Computed variants of a 71-residue minibinder against a Sen15 domain-containing protein

The target was the Sen15 domain-containing subunit of a tRNA-splicing endonuclease from Phaffomycetaceae, a member of the enzyme family that removes introns from precursor tRNAs. The structures and the outcomes reported here were all computed; nothing was measured at the bench.

Target sequence: MSALHQVKQNLLFYSLWTDVKEVPLKEETVLSGIPKNHLLGDDEEEGNQGGVPAPIKPEFVLPIMLGEQLTPSRLSTVFEQLHSPKRLVAGVVNDDGTVVYYIVHNGIAKPKKN

Starting design: QEVLGILFGVTVNPNEKKEEEIAIVEAIVFWRTKDGETKSFYIEGRTKKKNLKKEKRIFLKLLKKLYNYLN

Backbone model:
Amino acid sequence: MSALHQVKQNLLFYSLWTDVKEVPLKEETVLSGIPKNHLLGDDEEEGNQGGVPAPIKPEFVLPIMLGEQLTPSRLSTVFEQLHSPKRLVAGVVNDDGTVVYYIVHNGIAKPKKN
Amino acid sequence: QEVLGILFGVTVNPNEKKEEEIAIVEAIVFWRTKDGETKSFYIEGRTKKKNLKKEKRIFLKLLKKLYNYLN
């Protein structure tokens, strides 16, 4: 089973994302969807503009099989093809079939959360 | 292209609340494009403290792949 299908299934049935879609790029396919909660489980940085919580935005997910090649060029190319979003989620499939998620920011843009 | 360096960090209980028992893994990856431009990615993950060993191991494998491709 490919990393794409494993991550898609995990997003839908374990992480409970909605509106999960396949997004074909030139050399690979990524996913988009709406997370159930603000990423990292805390929305203090996003929701503190005048006390109004920010809505949960769609995010891109790059499926990565941990045994496959990964390069900074691949990451950069994916960002470019998605029109340079501020971040994407890396869905990393471990050898035991678990899926672990990391946030990849395009540059050193996001301040560290207190 | 080449990886110029990786700065890695782990923070346990970042807000000092024991009931949360949260750990953060994070890294900055500096790299140079074939055009000579210096770029970076900032990568982070949040996990329960009890899962940190596995999450850190996976994170380090990810970083090693990024580093070793050019070495």

The starting design sat across a strand of the target running from Val100 to Asn106 and the loop and helix around Pro72. Its third strand paired with the target strand through backbone hydrogen bonds from Ser40, Tyr42 and Glu44 to Gly107, His105 and Ile103. From that strand, Phe41 reached a nonpolar patch formed by the target's Pro72, Leu75, Phe79 and Val104, with Ser76 beside it, while Trp31 on the second strand covered Pro72, Ser73 and Ser76. The binder's helix lay over the other side of the site. There Ile58 and Phe59 met Tyr102, Leu62 packed against Ile64, Leu70 and Val92, and the binder's Leu66 rested on the target's Leu70, Thr71 and Pro72. Lys54 formed a salt bridge with Asp96. The starting design served as the first lead.

The first variant carried p.Ser40Ala + p.Glu55Phe. It scored above the starting design and became the current lead. Ala40 kept both the strand pairing with Gly107 and the packing on Ile108. At the start of the helix, Glu55 had lain against Val100; Phe55 stayed there, added Tyr102, and retained the backbone hydrogen bond to Tyr102. A plausible inference is that the gain came from removing a charge that had no partner beside a nonpolar valine, although the two substitutions were not separated.

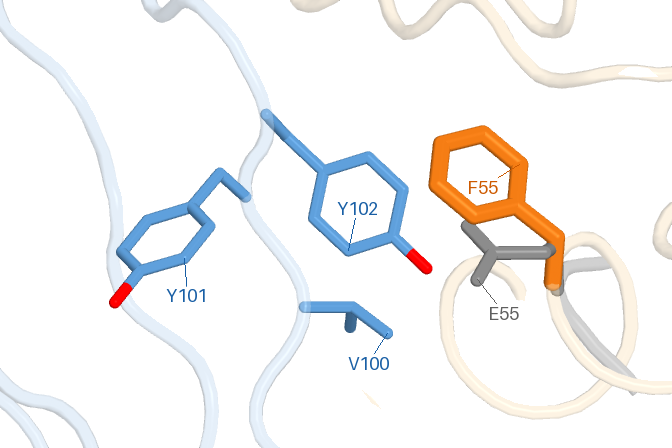
Close-up of p.Glu55Phe near the target's Val100, Tyr101 and Tyr102, with the old side chain in gray, the new one in orange and the target residues in blue. The close-ups each come from a single predicted structure, whose polar contacts are dashed; the description keeps to bonds found in a majority of the models.

Next came p.Tyr42Phe + p.Leu66Tyr, on the third strand and the helix. This variant scored below the current lead, which was retained. Phe42 preserved the backbone pairing with His105 and Gly107 and the packing on His105 and Lys110. Tyr66 kept all of Leu66's packing and even added a hydrogen bond to the backbone of the target's Leu70. Elsewhere, Lys61 lost its polar contacts with Asn94 and Asp95. The contacts at the two changed positions do not explain the decrease.

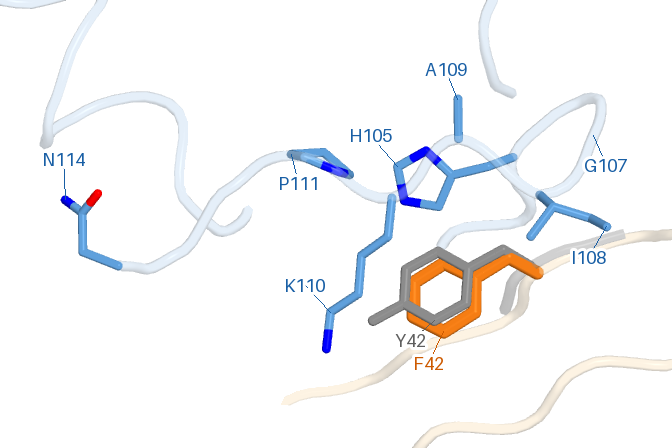
Close-up of p.Tyr42Phe near the target's His105, Gly107, Ile108, Ala109, Lys110, Pro111 and Asn114.

The variant p.Glu2Thr + p.Glu44Trp paired a change in the N-terminal loop with one on the third strand. Its score was about level with the current lead, so nothing was carried forward. Glu2 had packed on Pro72 and hydrogen-bonded to Ser73, and Thr2 held none of this. Trp44 kept its place on Leu40, the strand pairing with Ile103 and the hydrogen bond to His105, and also packed on Ile103. The wider aromatic surface at position 44 may have offset the loss at position 2, but the pair was tested only together.

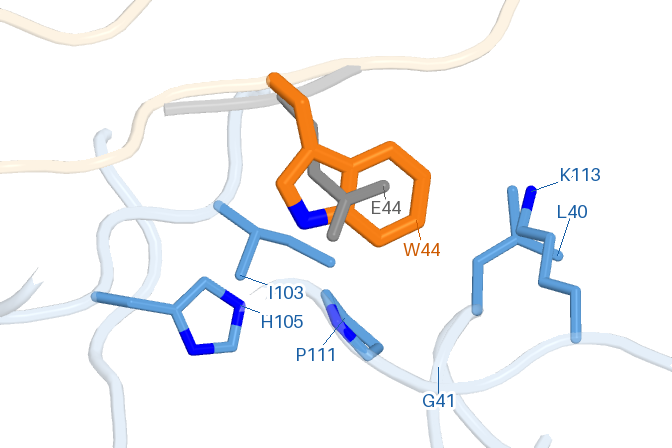
Close-up of p.Glu44Trp near the target's Leu40, Gly41, Ile103, His105, Pro111 and Lys113.

In p.Glu44Lys + p.Lys54Glu, charge was reversed at two separate places, one on the third strand and one at the start of the helix. The variant was strongly disfavored by the calculation, and the current lead stood. Lys54 had bridged to Asp96 and also touched Thr98, while Glu44 had bonded to His105. With both reversed, the model gave no trustworthy placement of the binder, so there were no new contacts to compare. Glu54 would have faced Asp96 with like charge, which is a reasonable suspect, but the share of each substitution is unknown.

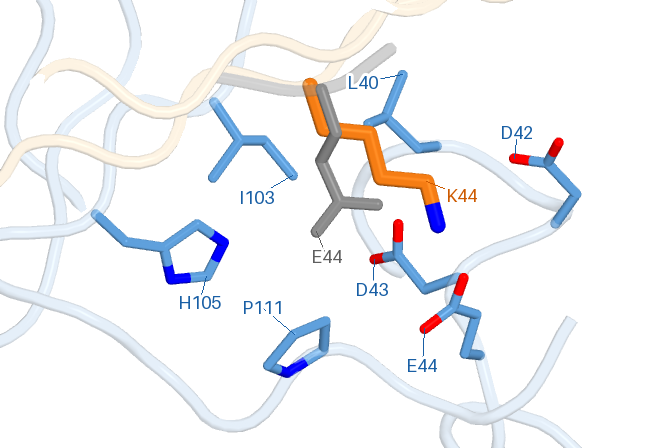
Close-up of p.Glu44Lys near the target's Leu40, Asp42, Asp43, Glu44, Ile103, His105 and Pro111.

Three positions changed in p.Glu44Ser + p.Phe55His + p.Leu66Phe. Predicted affinity was essentially unchanged, and the current lead was kept. Ser44 retained only the backbone pairing with Ile103, giving up Leu40 and His105. His55 held the same contacts as Phe55 on Val100 and Tyr102, and Phe66 covered the same three target residues as Leu66. Because His55 and Phe66 are both ring-bearing side chains able to cover nonpolar surface, their tolerance is chemically reasonable.

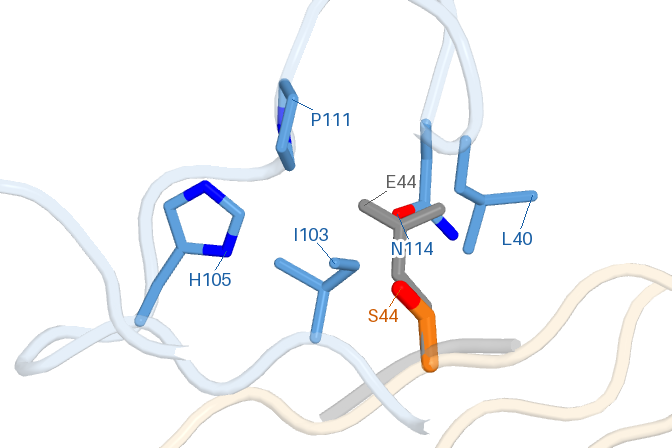
Close-up of p.Glu44Ser near the target's Leu40, Ile103, His105, Pro111 and Asn114.

The substitutions p.Phe41Ser + p.Tyr42Asn + p.Glu44Met all fell on the third strand. This variant scored far below the current lead and was set aside. Phe41 had filled the patch of Pro72, Leu75, Ser76, Phe79 and Val104; Ser41 touched none of these and instead hydrogen-bonded to the backbone of His105. Asn42 and Met44 both kept their strand pairing, and Met44 still packed on Leu40 and His105. Packing by Val3 on Pro72 and by Trp31 on Ser73 and Ser76 also disappeared. Replacing a large aromatic with a small polar side chain probably left the nonpolar patch uncovered, though three changes were made at once.

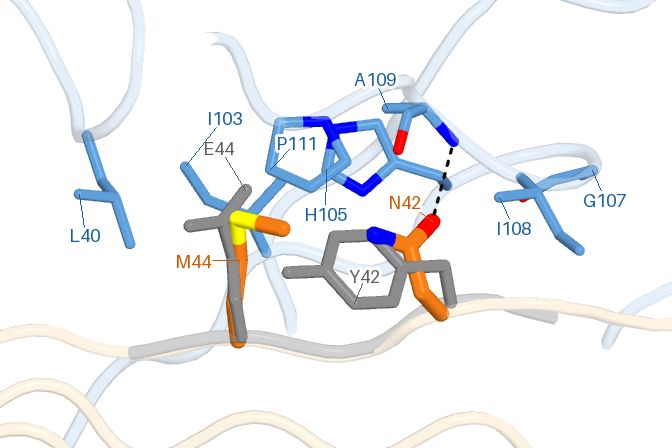
Close-up of p.Tyr42Asn and p.Glu44Met near the target's Leu40, Ile103, His105, Gly107, Ile108, Ala109 and Pro111.

The set p.Glu21Leu + p.Lys65Gln + p.Leu70Ser touched the second strand and the end of the helix. It was favored by the calculation over the current lead and took its place. Position 21 made no steady contact with the target before or after. Lys65 had bonded to the backbones of Leu66 and Glu68; Gln65 bonded to those of Met65, Gly67 and Glu68 and packed on Leu66, Gly67 and Leu70. The binder's Leu70 had touched nothing, whereas Ser70 came lightly against the target's Leu70, Thr71 and Pro72. A small side chain at position 70 may fit this edge more easily, but the improvement belongs to the set as a whole.

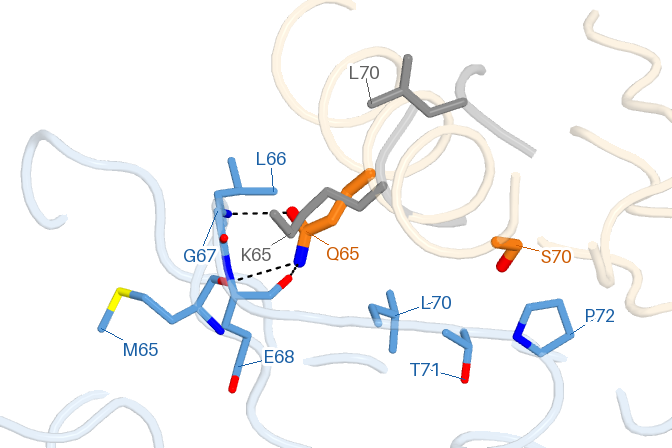
Close-up of p.Lys65Gln and p.Leu70Ser near the target's Met65, Leu66, Gly67, Glu68, Leu70, Thr71 and Pro72.

With p.Gln65Asn + p.Leu66Ile, two neighboring helix residues were altered. The variant scored on a par with the current lead, which did not change. Asn65, one carbon shorter than Gln65, lost all three backbone hydrogen bonds and packed only on Gly67. Ile66 stayed on the target's Leu70 and Pro72 but left Thr71. Ile is as nonpolar as Leu, which may be why position 66 accepted it. The lost bonds at position 65 carried no visible penalty in this pairing.

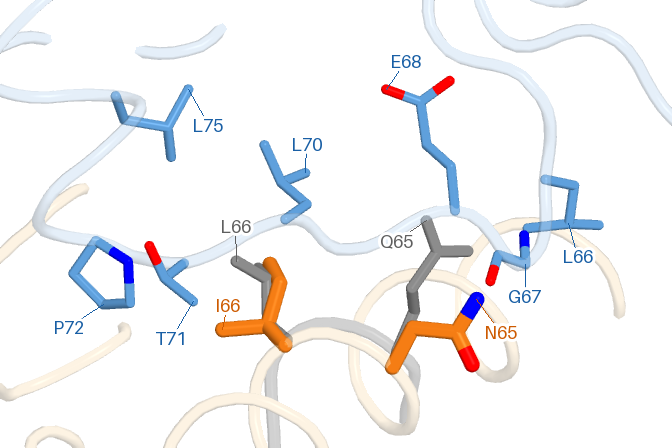
Close-up of p.Gln65Asn and p.Leu66Ile near the target's Leu66, Gly67, Glu68, Leu70, Thr71, Pro72 and Leu75.

Another triple variant, p.Glu44Arg + p.Phe55Tyr + p.Ser70Ala, spanned the third strand and both ends of the helix. Predicted affinity neither clearly rose nor fell, and the current lead remained. Arg44 packed on Leu40 and kept the strand pairing but lost the bond to His105. Tyr55 held Phe55's contacts and gained a hydrogen bond to the backbone of Tyr101. Ala70 packed on Pro72. The tolerance of Arg44 suggests that positive charge at position 44 is not enough by itself to spoil the interface.

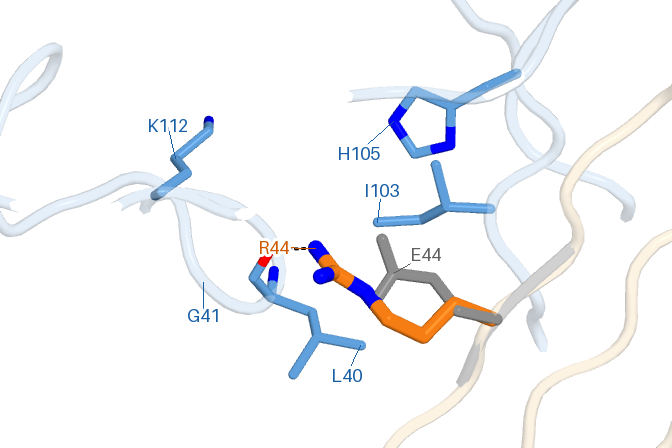
Close-up of p.Glu44Arg near the target's Leu40, Gly41, Ile103, His105 and Lys112.

In p.Glu2Lys + p.Val3Met + p.Phe41Leu, two loop residues and the central aromatic of the third strand were replaced. The variant scored below the current lead and was not adopted. Lys2 and Met3 made no steady contact, so the packing on Pro72 and the bonds to Ser73 were gone. Leu41 still reached Leu75, Phe79 and Val104 but no longer Pro72 or Ser76, and Trp31 let go of Ser73 and Ser76. Leu is nonpolar but smaller than Phe, which may account for the partial cover; the contribution of each change remains open.

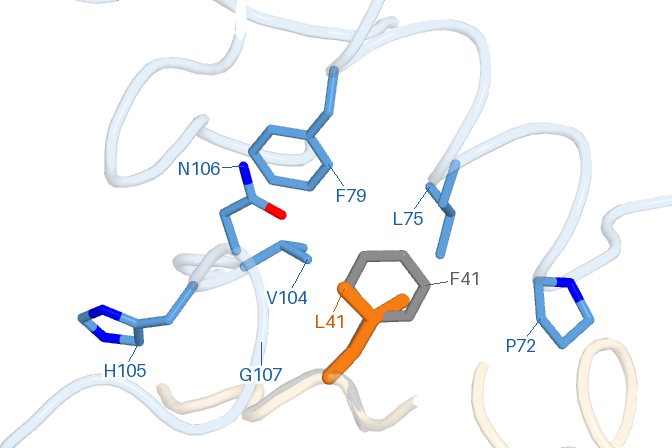
Close-up of p.Phe41Leu near the target's Pro72, Leu75, Phe79, Val104, His105, Asn106 and Gly107.

The pair p.Ala40Phe + p.Ile43Val sat on the third strand. Its score was close to that of the current lead, and no change was made. Phe40 kept the backbone pairing with Gly107 but packed on Gly107 in place of Ile108, and Ile28 lost Ile108 as well. Val43 stayed on Val104, as expected for a nonpolar side chain only slightly smaller than Ile.

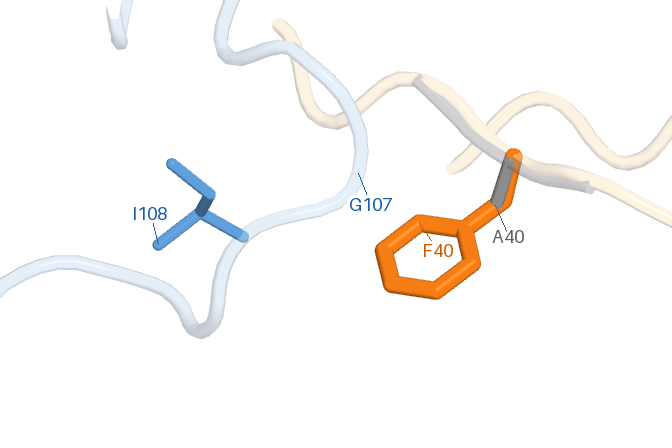
Close-up of p.Ala40Phe near the target's Gly107 and Ile108.

Both strands were altered in p.Ile28Lys + p.Phe41Ser. Predicted affinity decreased, and the current lead was retained. Ile28 had packed on Ile108, while Lys28 made no steady contact. Ser41 again left the whole nonpolar patch for a hydrogen bond to the backbone of His105, and Trp31 again lost Ser73 and Ser76. A small polar residue is a poor substitute for Phe among Pro72, Leu75, Phe79 and Val104, which is the likeliest reading, although Lys28 may have added to the loss.

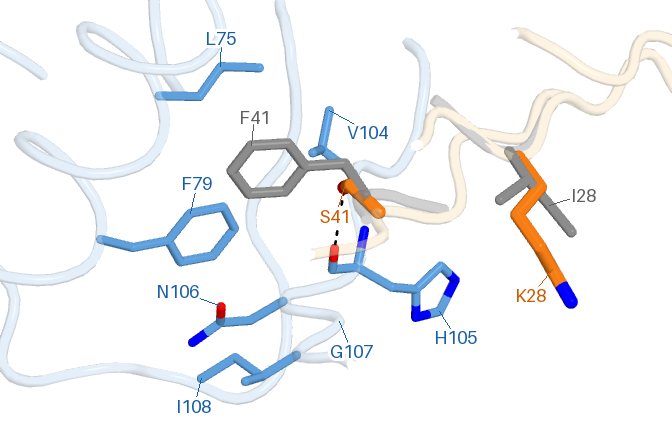
Close-up of p.Phe41Ser and p.Ile28Lys near the target's Leu75, Phe79, Val104, His105, Asn106, Gly107 and Ile108.

The variant p.Glu2Lys + p.Phe59Met + p.Tyr69Asn scored about the same as the current lead, which stayed in place. Lys2 again lost every contact of Glu2. Met59 kept both the packing on Tyr102 and the backbone hydrogen bond to it. Asn69 stayed on Gln69 and exchanged Tyr69's bond to the Gly67 backbone for one to the backbone of the target's Leu70. Met is large and nonpolar like Phe, which may explain why position 59 accepted it.

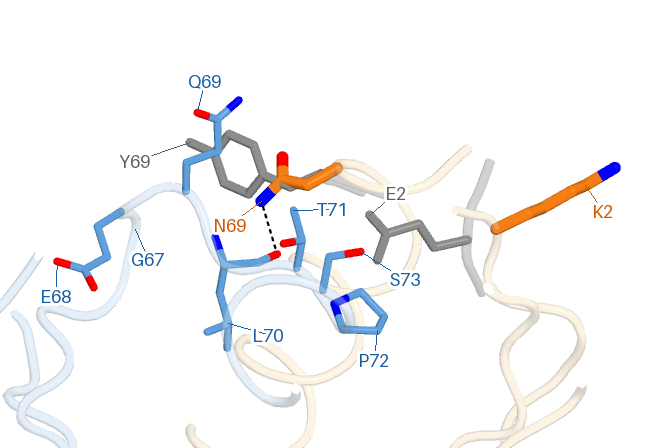
Close-up of p.Tyr69Asn and p.Glu2Lys near the target's Gly67, Glu68, Gln69, Leu70, Thr71, Pro72 and Ser73.

Three separate regions were changed in p.Ile28Thr + p.Arg46Glu + p.Phe55Pro. The calculation neither favored nor disfavored the variant to any clear degree, and the current lead held. Thr28 lost Ile108, and Glu46 still packed on Leu40. Pro55 gave up Val100 and the packing on Tyr102 but kept the backbone hydrogen bond to Tyr102. The contacts do not show why these losses cost so little. They do suggest that aromatic packing at position 55 is less essential than its appearance in the lead might imply.

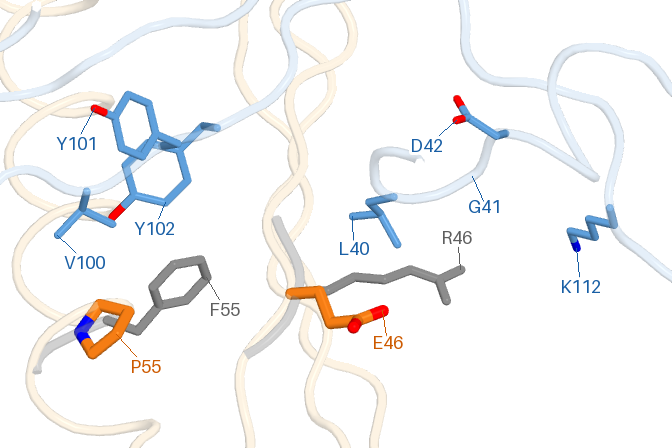
Close-up of p.Phe55Pro and p.Arg46Glu near the target's Leu40, Gly41, Asp42, Val100, Tyr101, Tyr102 and Lys112.

Two Phe residues were introduced in p.Trp31Phe + p.Ser70Phe. This variant scored below the current lead and was dropped. Trp31 had covered Pro72, Ser73 and Ser76, whereas Phe31 reached only Pro72. Phe70 made no steady contact, and the neighboring Tyr69 lost its hold on Gly67 and Glu68. The smaller ring at position 31 probably covered less of the target, but bulk at position 70 could also have contributed.

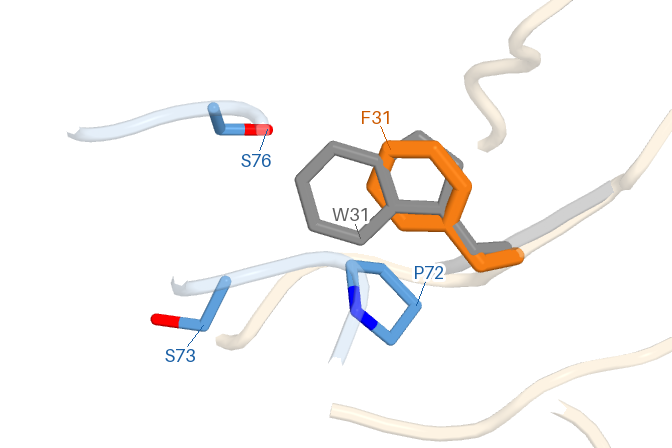
Close-up of p.Trp31Phe near the target's Pro72, Ser73 and Ser76.

The substitutions p.Phe41Tyr + p.Ile43Lys lay two residues apart on the third strand. The variant scored far below the current lead, which was kept. No dependable binding arrangement emerged from the model, so the former contacts, Phe41 in its patch and Ile43 on Val104, could not be traced to new ones. Placing a charged Lys where a nonpolar side chain had met Val104 is a likely problem. The added hydroxyl of Tyr41 may be another, and the two were not tested apart.

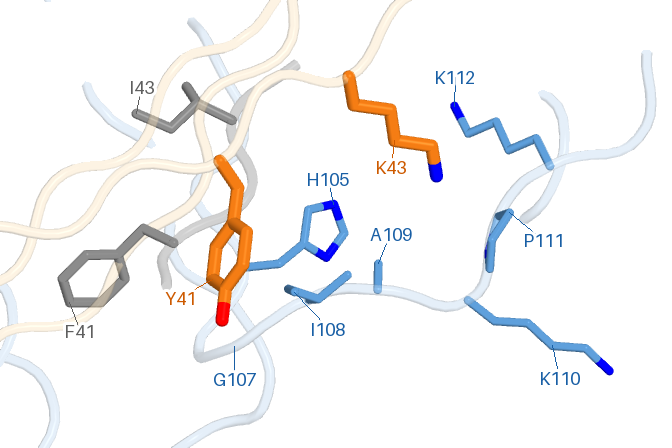
Close-up of p.Phe41Tyr and p.Ile43Lys, with the variant laid onto the earlier design's pose, near the target's His105, Gly107, Ile108, Ala109, Lys110, Pro111 and Lys112.

On the helix, p.Lys61Asn + p.Gln65Ile gave a score level with the current lead, and neither substitution was carried forward. Asn61 still packed on Leu66 of the target. Ile65 lost the three backbone hydrogen bonds of Gln65 but packed on the target's Leu66 and Leu70. Nonpolar contact may have made up for the missing bonds.

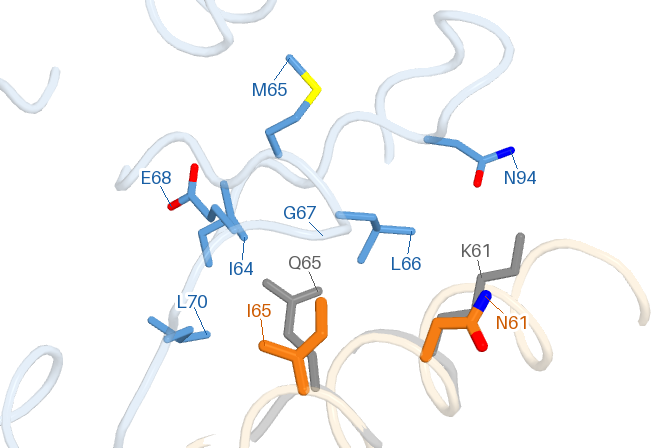
Close-up of p.Gln65Ile and p.Lys61Asn near the target's Ile64, Met65, Leu66, Gly67, Glu68, Leu70 and Asn94.

The best design overall was therefore the lead carrying p.Glu21Leu + p.Ser40Ala + p.Glu55Phe + p.Lys65Gln + p.Leu70Ser. It scored far above the starting design, and its interface was modelled with confidence.

Final design: QEVLGILFGVTVNPNEKKEELIAIVEAIVFWRTKDGETKAFYIEGRTKKKNLKKFKRIFLKLLKQLYNYSN

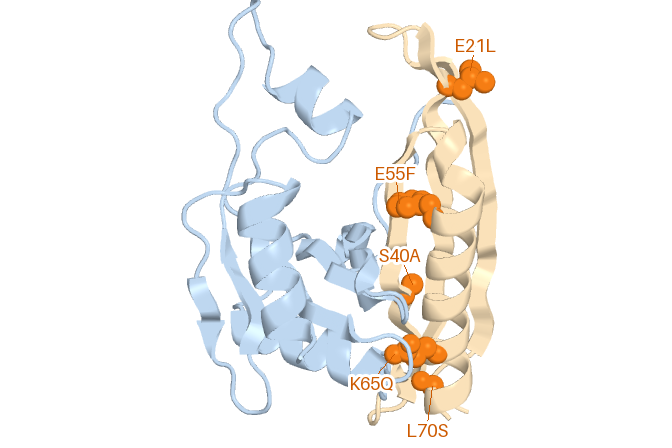
The whole final complex, with the target in pale blue, the binder in pale orange and the side chains that differ from the start as orange spheres.

Taken together, the predictions favor a binder that pairs its third strand with the target's Ile103 to Gly107 and fills the nonpolar patch beside it. Position 41 is the clearest anchor. Phe was best there, and every variant with Leu, Ser or Tyr scored lower, though always alongside other changes. Position 43 calls for a nonpolar side chain against Val104: Val was tolerated, while Lys appeared only in a variant that failed badly. Position 31 appears to want the broad ring of Trp over Pro72, Ser73 and Ser76, with the caveat that Phe31 was tested only together with Phe70.

On the helix, position 66 accepted Leu, Ile or Phe against the target's Leu70 and Pro72, whereas Tyr occurred in a weaker variant. Position 59 accepted Phe or Met on Tyr102. Leu62 and Ile58 also covered nonpolar surface but were never varied. Lys54 is best kept opposite Asp96, since its reversal to Glu coincided with a collapse in score. Small residues, Ser or Ala, suited position 70.

Other positions were more forgiving. Position 55 accepted Phe, Tyr, His or Pro, and the starting Glu was the only charged residue tried there. Position 65 accepted Gln, Asn or Ile, so its hydrogen bonds seem helpful at most. Position 44 tolerated Trp, Ser and Arg, and contacts at position 2 could be lost without a clear penalty. The main things to avoid are small polar residues at position 41, charge at position 43, and negative charge facing Asp96.